Changing a nanobody step by step against acyl-CoA-binding protein

The target is acyl-CoA-binding protein from Sauria: MSEAAFQKAAEEVKQLKSQPTDQEMLQVYSHYKQATVGDVNTGMSKEDAMKAYIAKVEELKGKYGI

The starting nanobody, numbered sequentially along its chain, is: QVQLQESGGGLVQPGGSLRLSCAASGSIFVFYTFGWYRQAPGKQREQVATIAPVGETNYADSVKGRFTISRDNAKNTVYLQMNSLKPEDTAVYYCNARYAFSESPDDTSWGQGTQVTVSS

Modelled complex:
């Protein structure tokens, strides 16, 4: 379930109507890396990182459209 | 998908310099990892340099200290500065784009290539 939603969000970010700022790109990229690599140093699970990524993509979709 | 157009190739003497450009269009540039690859006649295509969305770079050992990859997100363009060129650098150079949020090889695009020839 969350894997499917994660993959959907990854595809939807391609479809943004305009280019996010460098800071927004860094944020979404950072969450993606945490979700795919894991970050045992912060205690954040891969599932929590996936949720954060999905939420950030939804924010960008609202701001820039798809 | 992303469309890629290389330019800047040519004939150069050993020790010379060239700068390759790769103009990208058709998708959100900042979400792609870009790379330069090269293929000499009779050889397999090899990775030369890559640059991640956050600017992190990697180089093949054979080009470290001589080649620099960079990206200009405002111009949607990737560059390869090639210094101290050697005859062994002779190849067709290809720009490559890989969507950063996918593990699938289907999210990879290639340019048409530009010829670099290093000869006296």
């Amino acid at each position: 379930m969350s894997e499917a939603a994660f993959q959907k969000a990854a595809e939807e970010v391609k479809q943004l109507k305009s280019q996010p700022t460098d800071q927004e790109m860094l944020q979404v990229y950072s969450h993606y890396k945490q979700a795919t690599v894991g970050d045992v140093n912060t205690g954040m699970s891969k599932e929590d990182a996936m949720k954060a990524y999905i939420a950030k993509v939804e924010e960008l979709k609202g701001k820039y459209g798809i | 998908q992303v469309q890629l157009q290389e330019s800047g190739g040519g004939l150069v003497q050993p020790g010379g310099s060239l700068r390759l450009s790769c103009a990208a269009s058709g998708s959100i540039f900042v979400f792609y990892t870009f790379g330069w690859y090269r293929q000499a006649p009779g050889k397999q295509r090899e990775q030369v340099a890559t640059i991640a969305p956050v600017g992190e770079t990697n180089y093949a050992d054979s080009v470290k200290g001589r080649f620099t990859i960079s990206r200009d997100n405002a111009k949607n363009t990737v560059y390869l500065q090639m210094n101290s060129l050697k005859p062994e650098d002779t190849a067709v150079y290809y720009c490559n784009a890989r969507y950063a949020f996918s593990e699938s090889p289907d999210d990879t695009s290639w340019g048409q290539g530009t010829q670099v020839t290093v000869s006296s």

Every structure and outcome here comes from computation, not from measurement.

The first step changes binder Phe31 to Met in CDR1 and Phe101 to Tyr in CDR3. Put simply, the pair is predicted to make the nanobody stick less tightly. Neither version settles into a reliable pose, so contacts cannot explain the loss. The starting design remains the current lead.

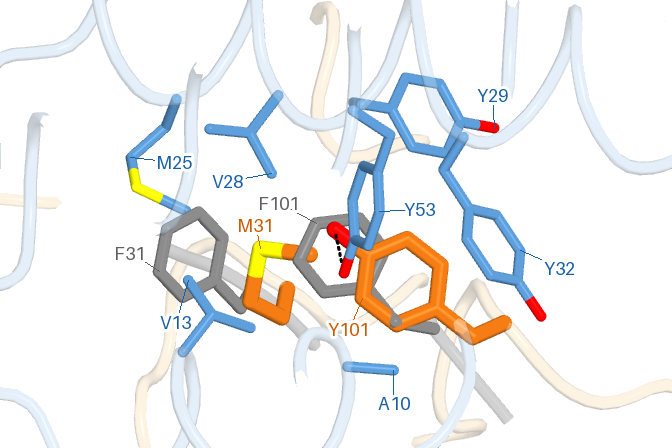
Phe31 to Met and Phe101 to Tyr near target Val13, Met25 and Tyr32, with old side chains gray, new ones orange and target residues blue. Here and below, any dashes link polar atoms that lie close in one sampled model; the description keeps to bonds found in a majority of the models.

Next come Phe101 to Ser and Asp107 to Glu, both in CDR3. The binder is likely looser than the current lead. Again there is no trustworthy placement to interpret, and both changes are dropped.

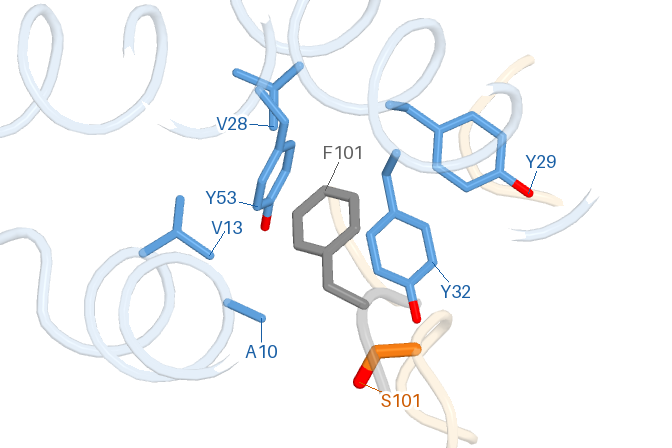
Phe101 to Ser, with target Val13, Val28, Tyr29 and Tyr32.

If you change Phe101 to Met alone, predicted binding goes up. A credible pose now appears: Met101 rests against target Val13, Val28, Tyr29, Tyr32 and Tyr53, and its backbone hydrogen-bonds to that Tyr32. A flexible, nonpolar chain probably fits among these residues better than a rigid ring. This design becomes the current lead.

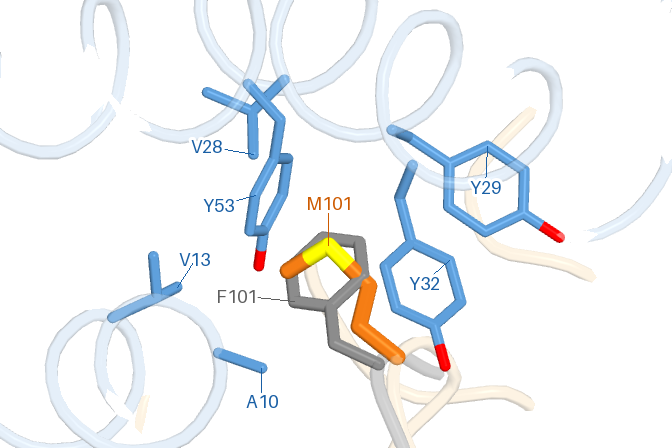
Phe101 to Met, with target Val13, Val28, Tyr29, Tyr32 and Tyr53.

With Ile28 to Val in CDR1, engagement with the target will likely be preserved. The shorter side chain keeps target Leu16 and trades Gln19 for Lys14, while binder Ser27 picks up contacts with target Leu16, Ser18 and Gln19. The gains and losses seem to balance, and the lead keeps Ile28.

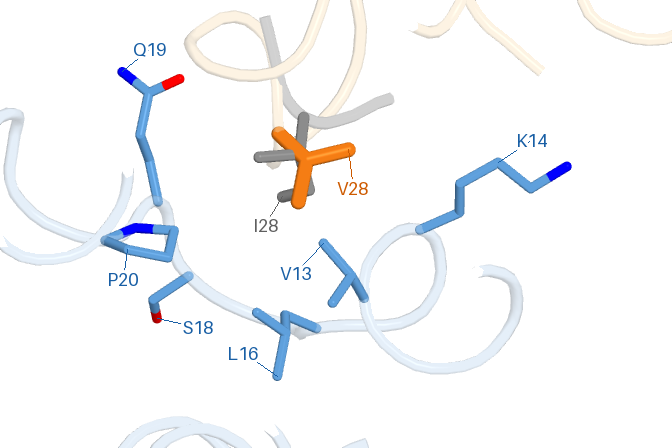
Ile28 to Val, with target Lys14, Leu16, Ser18 and Gln19.

Changing Phe29 to Tyr in CDR1 and Tyr99 to Phe in CDR3 gives a poorer predicted interface than the current lead's. Without its hydroxyl, residue 99 loses its hydrogen bond to the backbone of target Ala10 and lies against Val13 and Lys14. Binder residues 29 and 73 also lose their backbone hydrogen bonds to target Gln19. Either change could be responsible, and neither is kept.

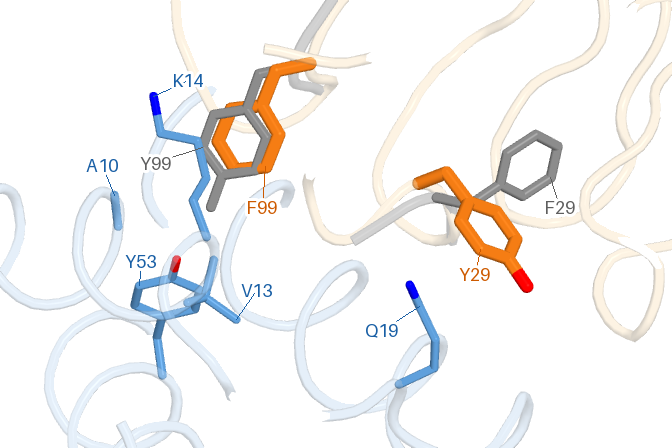
Phe29 to Tyr and Tyr99 to Phe, with target Ala10, Lys14 and Gln19.

Val30 to Thr, in CDR1, renders the modelled binder less sticky. Thr retains the backbone hydrogen bond to target Gln19 and the packing on Gln19 and Met25, though binder Tyr99 stops packing on target Ala10. A hydroxyl may suit this spot less well than the methyl it replaces. Val30 stays.

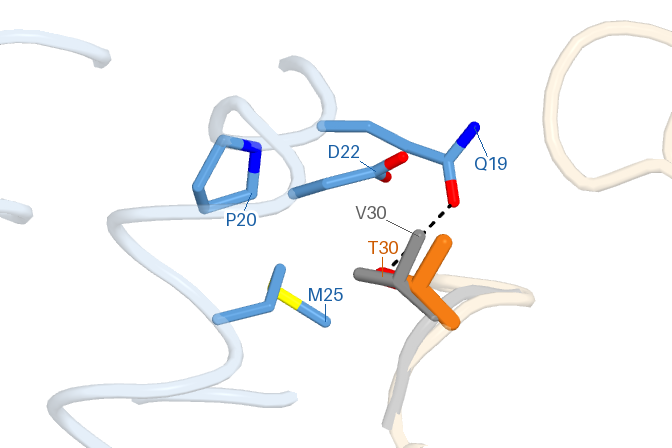
Val30 to Thr, with target Gln19, Pro20, Asp22 and Met25.

Changing Tyr99 to Leu is predicted to loosen the nanobody's hold. Tyr packs on target Ala10 and Lys14 and hydrogen-bonds to the Ala10 backbone, whereas the Leu variant has no dependable pose. The ring and hydroxyl together may help anchor CDR3, and Tyr99 is retained.

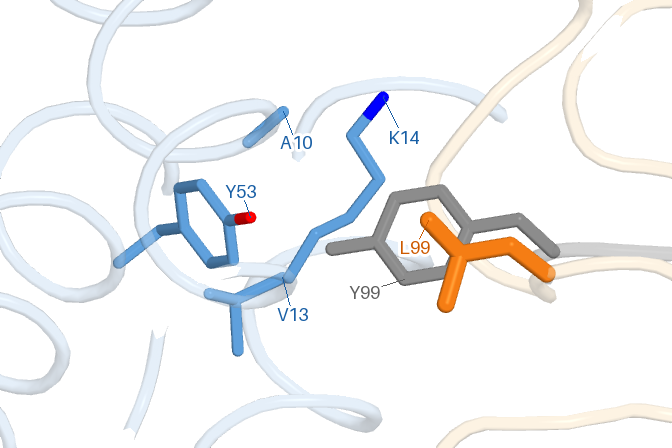
Tyr99 to Leu, with target Ala10, Val13 and Lys14.

The next step pairs Ile28 to Leu with Phe31 to Tyr. The binder is likely far looser than the current lead. Ile28 touches target Leu16 and Gln19, and Phe31 sits among target Val13, Pro20, Met25 and Val28, but the variant cannot be placed with confidence. A hydroxyl may be unwelcome in that nonpolar patch, although the two effects cannot be separated. Both changes are discarded.

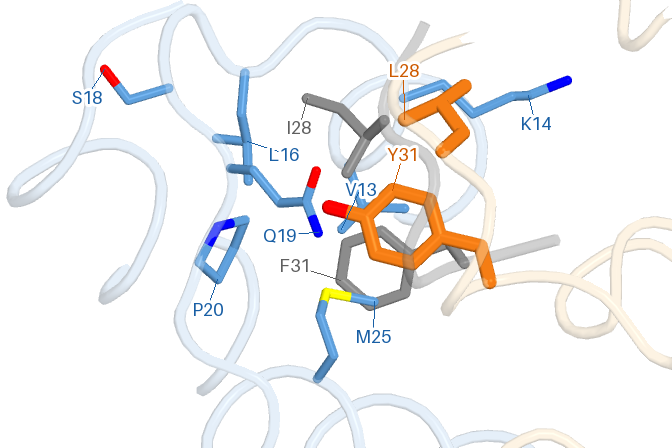
Ile28 to Leu and Phe31 to Tyr, with target Val13, Leu16, Pro20 and Met25.

If you change Phe29 to Met, expected binding goes down. Both residues make the same backbone hydrogen bond to target Gln19, so the contacts do not account for the result. The lead keeps Phe29.

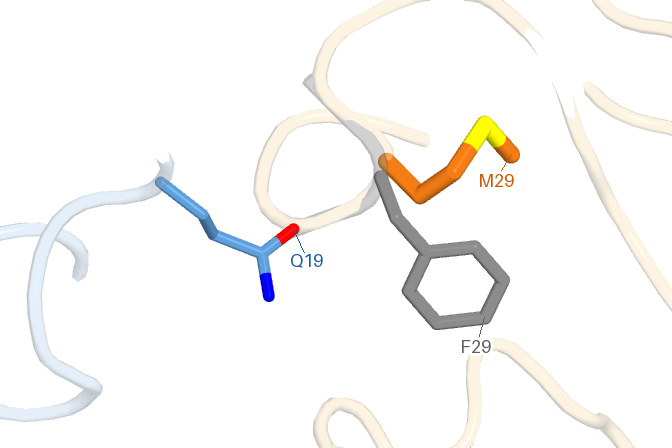
Phe29 to Met, with target Gln19.

If the binder takes on Asp107 to Gln, its engagement will likely stay about the same. Asp forms a salt bridge with target Lys14 but also lies near the like-charged target Glu11. Neutral Gln hydrogen-bonds to Lys14 instead, plausibly giving up attraction and repulsion in similar measure. Asp107 stays.

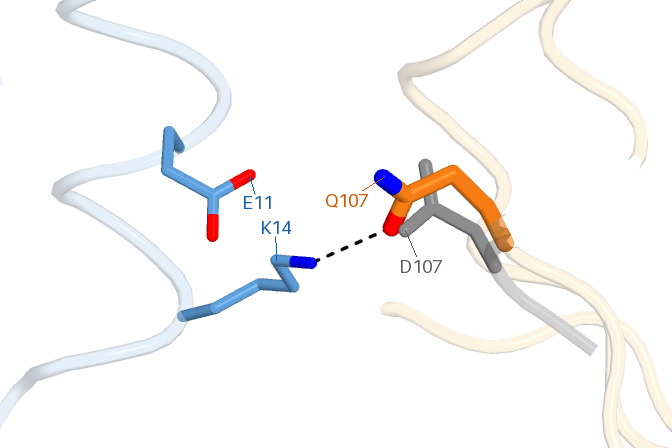
Asp107 to Gln, with target Glu11 and Lys14.

Phe31 to Trp, together with Val54 to Ala in CDR2, gives a far better predicted interface. Trp keeps the packing on target Val13, Pro20, Met25 and Val28 and adds a hydrogen bond to the Val13 backbone, something its ring NH can do and Phe cannot. Ala54 still touches target Tyr29 but leaves Leu26. Nearby, binder Ile28 moves from target Leu16 to Ser18, binder Val30 reaches target Pro20, and binder Met101 leaves target Val13. The new bond is an appealing explanation, but the changes arrive together, and both enter the current lead.

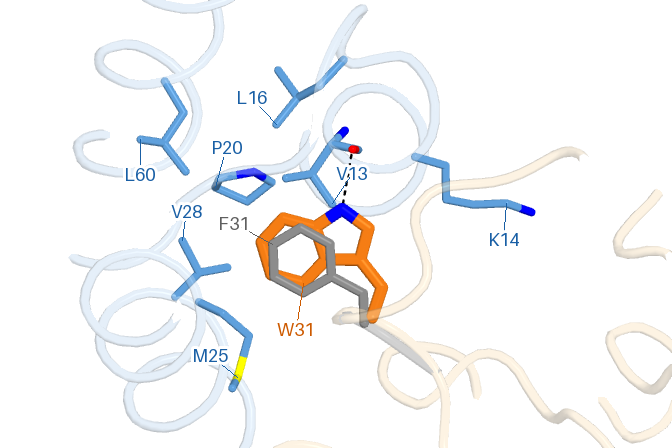
Phe31 to Trp, with target Val13, Pro20, Met25 and Val28.

Trp31 to Met renders the binder much less sticky in the prediction. Met touches only target Met25 and Tyr29, giving up the hydrogen bond and most of the original patch. CDR1 shifts too, with binder Phe29 and Val30 losing contacts to target Gln19. This suggests that the large ring helps position the whole loop, and Trp31 is kept.

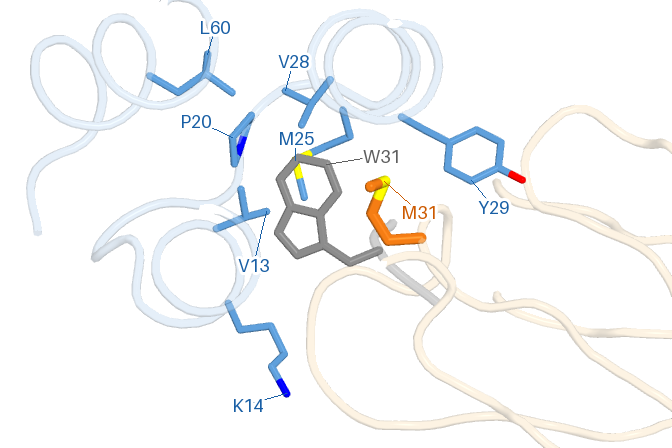
Trp31 to Met, with target Val13, Pro20, Met25 and Tyr29.

Changing Pro53 to Val in CDR2 along with Tyr99 to Trp is predicted to weaken binding greatly. Val53 adds target Met25 to its contact with Tyr29. Trp99 still lies on target Lys14 but lacks the bond to Ala10, and binder Trp31 switches its hydrogen bond from the backbone of target Val13 to that of Met25. Either change might disturb the fit, and neither is carried forward.

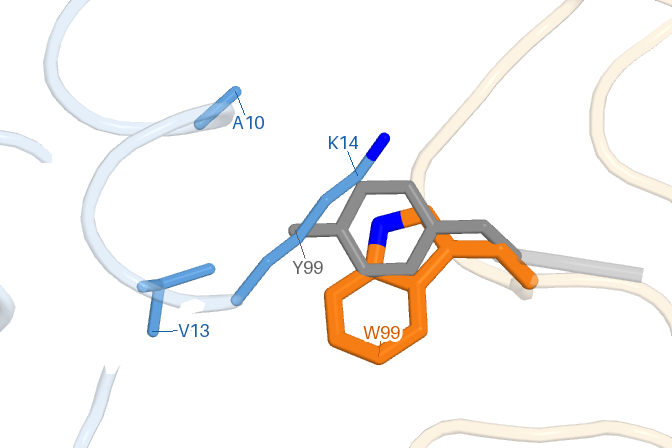
Tyr99 to Trp, with target Ala10, Val13 and Lys14.

With Trp31 to Phe and Met101 to Phe, the binder is likely far looser than the current lead. Phe31 covers the same patch as Trp but cannot hydrogen-bond to target Val13. Phe101 gains that Val13 and loses target Tyr53. The blame cannot be divided from this pair alone, and the lead is unchanged.

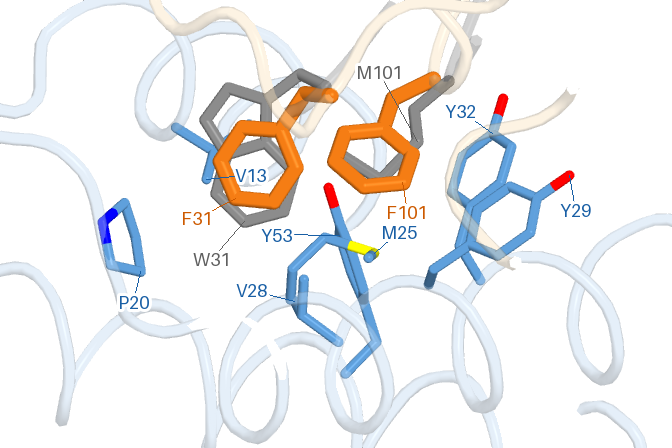
Trp31 to Phe and Met101 to Phe, with target Val13, Met25, Tyr32 and Tyr53.

If you change only Met101 to Phe, predicted binding also falls sharply, so this change suffices for a large loss. The ring adds target Ala10 and Val13 and keeps the backbone bond to target Tyr32, but again misses target Tyr53. Fit appears to matter more here than touching extra residues. Met101 stays.

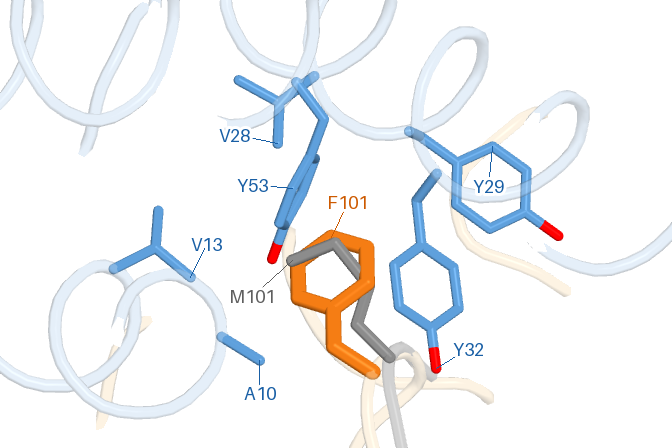
Met101 to Phe, with target Ala10, Val13, Tyr32 and Tyr53.

If the binder takes on Ala52 to Asp in CDR2 and Ser104 to Asp in CDR3, its engagement will likely be enhanced. Ala52 only grazes target Tyr29, whereas Asp packs against it and forms a hydrogen bond, a natural pairing for a carboxylate and a tyrosine hydroxyl. Residue 104 makes no lasting contact in either form. Asp52 is thus the likelier contributor, though it is not tested alone. Both changes join the current lead.

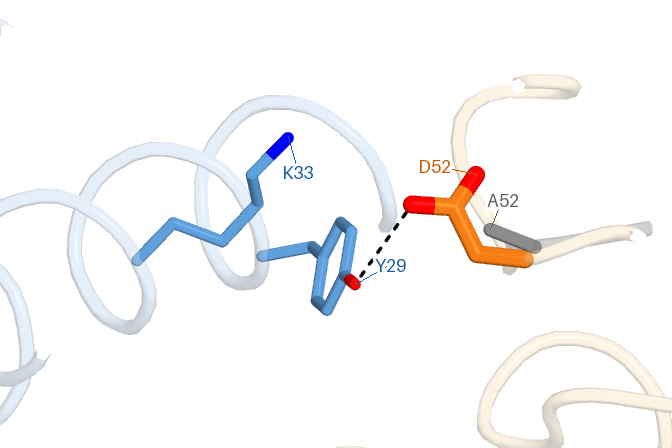
Ala52 to Asp, with target Tyr29 and Lys33.

Asn58 to Asp in CDR2 and Arg98 to Asp in CDR3 leave the predicted interface about equal to the current lead's. Neither position touches the target consistently before or after, which may be why the shift in charge matters little. Neither change is adopted.

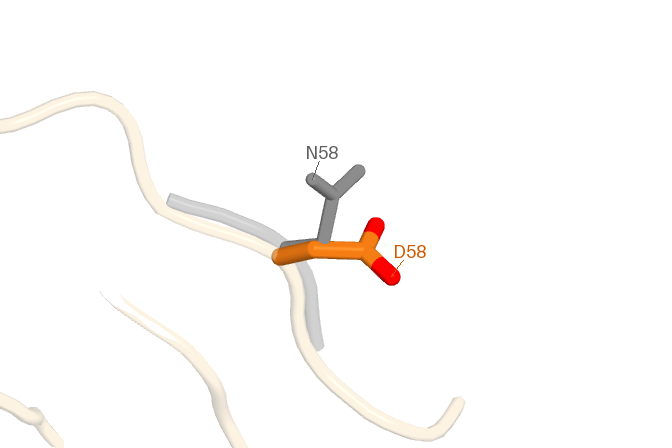
Asn58 to Asp, with no target residue close enough to be drawn.

The best design overall carries Phe31 to Trp, Ala52 to Asp, Val54 to Ala, Phe101 to Met and Ser104 to Asp. It has a confidently modelled interface and is predicted to bind far better than the start.

Its sequence is: QVQLQESGGGLVQPGGSLRLSCAASGSIFVWYTFGWYRQAPGKQREQVATIDPAGETNYADSVKGRFTISRDNAKNTVYLQMNSLKPEDTAVYYCNARYAMSEDPDDTSWGQGTQVTVSS

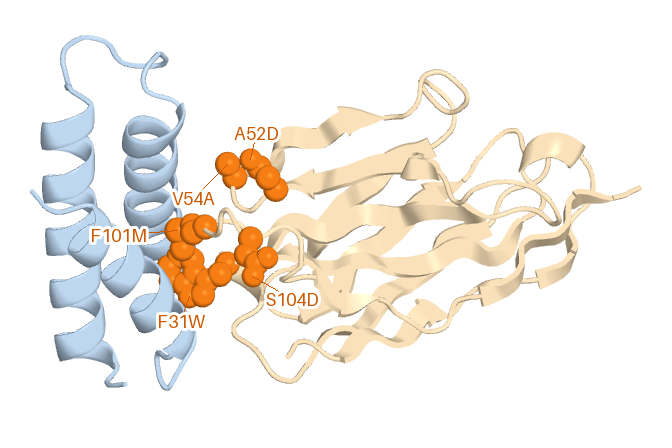
The final complex, with the target pale blue, the binder pale orange and side chains that differ from the start as orange spheres.

Against this target, the predictions favor two well-fitted nonpolar anchors. Binder position 31 does best with Trp, which covers target Val13, Pro20, Met25 and Val28 while bonding to the Val13 backbone. Position 101 does best with flexible Met among target Val28, Tyr29, Tyr32 and Tyr53.

Around these anchors, they favor binder Tyr99 for its bond to target Ala10, Phe29 and Val30 beside target Gln19, and Asp52 as a partner for target Tyr29. Binder Glu56 forms a salt bridge with target Lys33, and framework Asn73 bonds to target Gln19 and Asp22, though neither position is varied. Binder position 28 tolerates Val, and 107 tolerates Gln. The predictions argue against Phe at binder position 101, Met at 29 or 31, Thr at 30 and Leu at 99, and they show no clear benefit from making positions 58 and 98 acidic.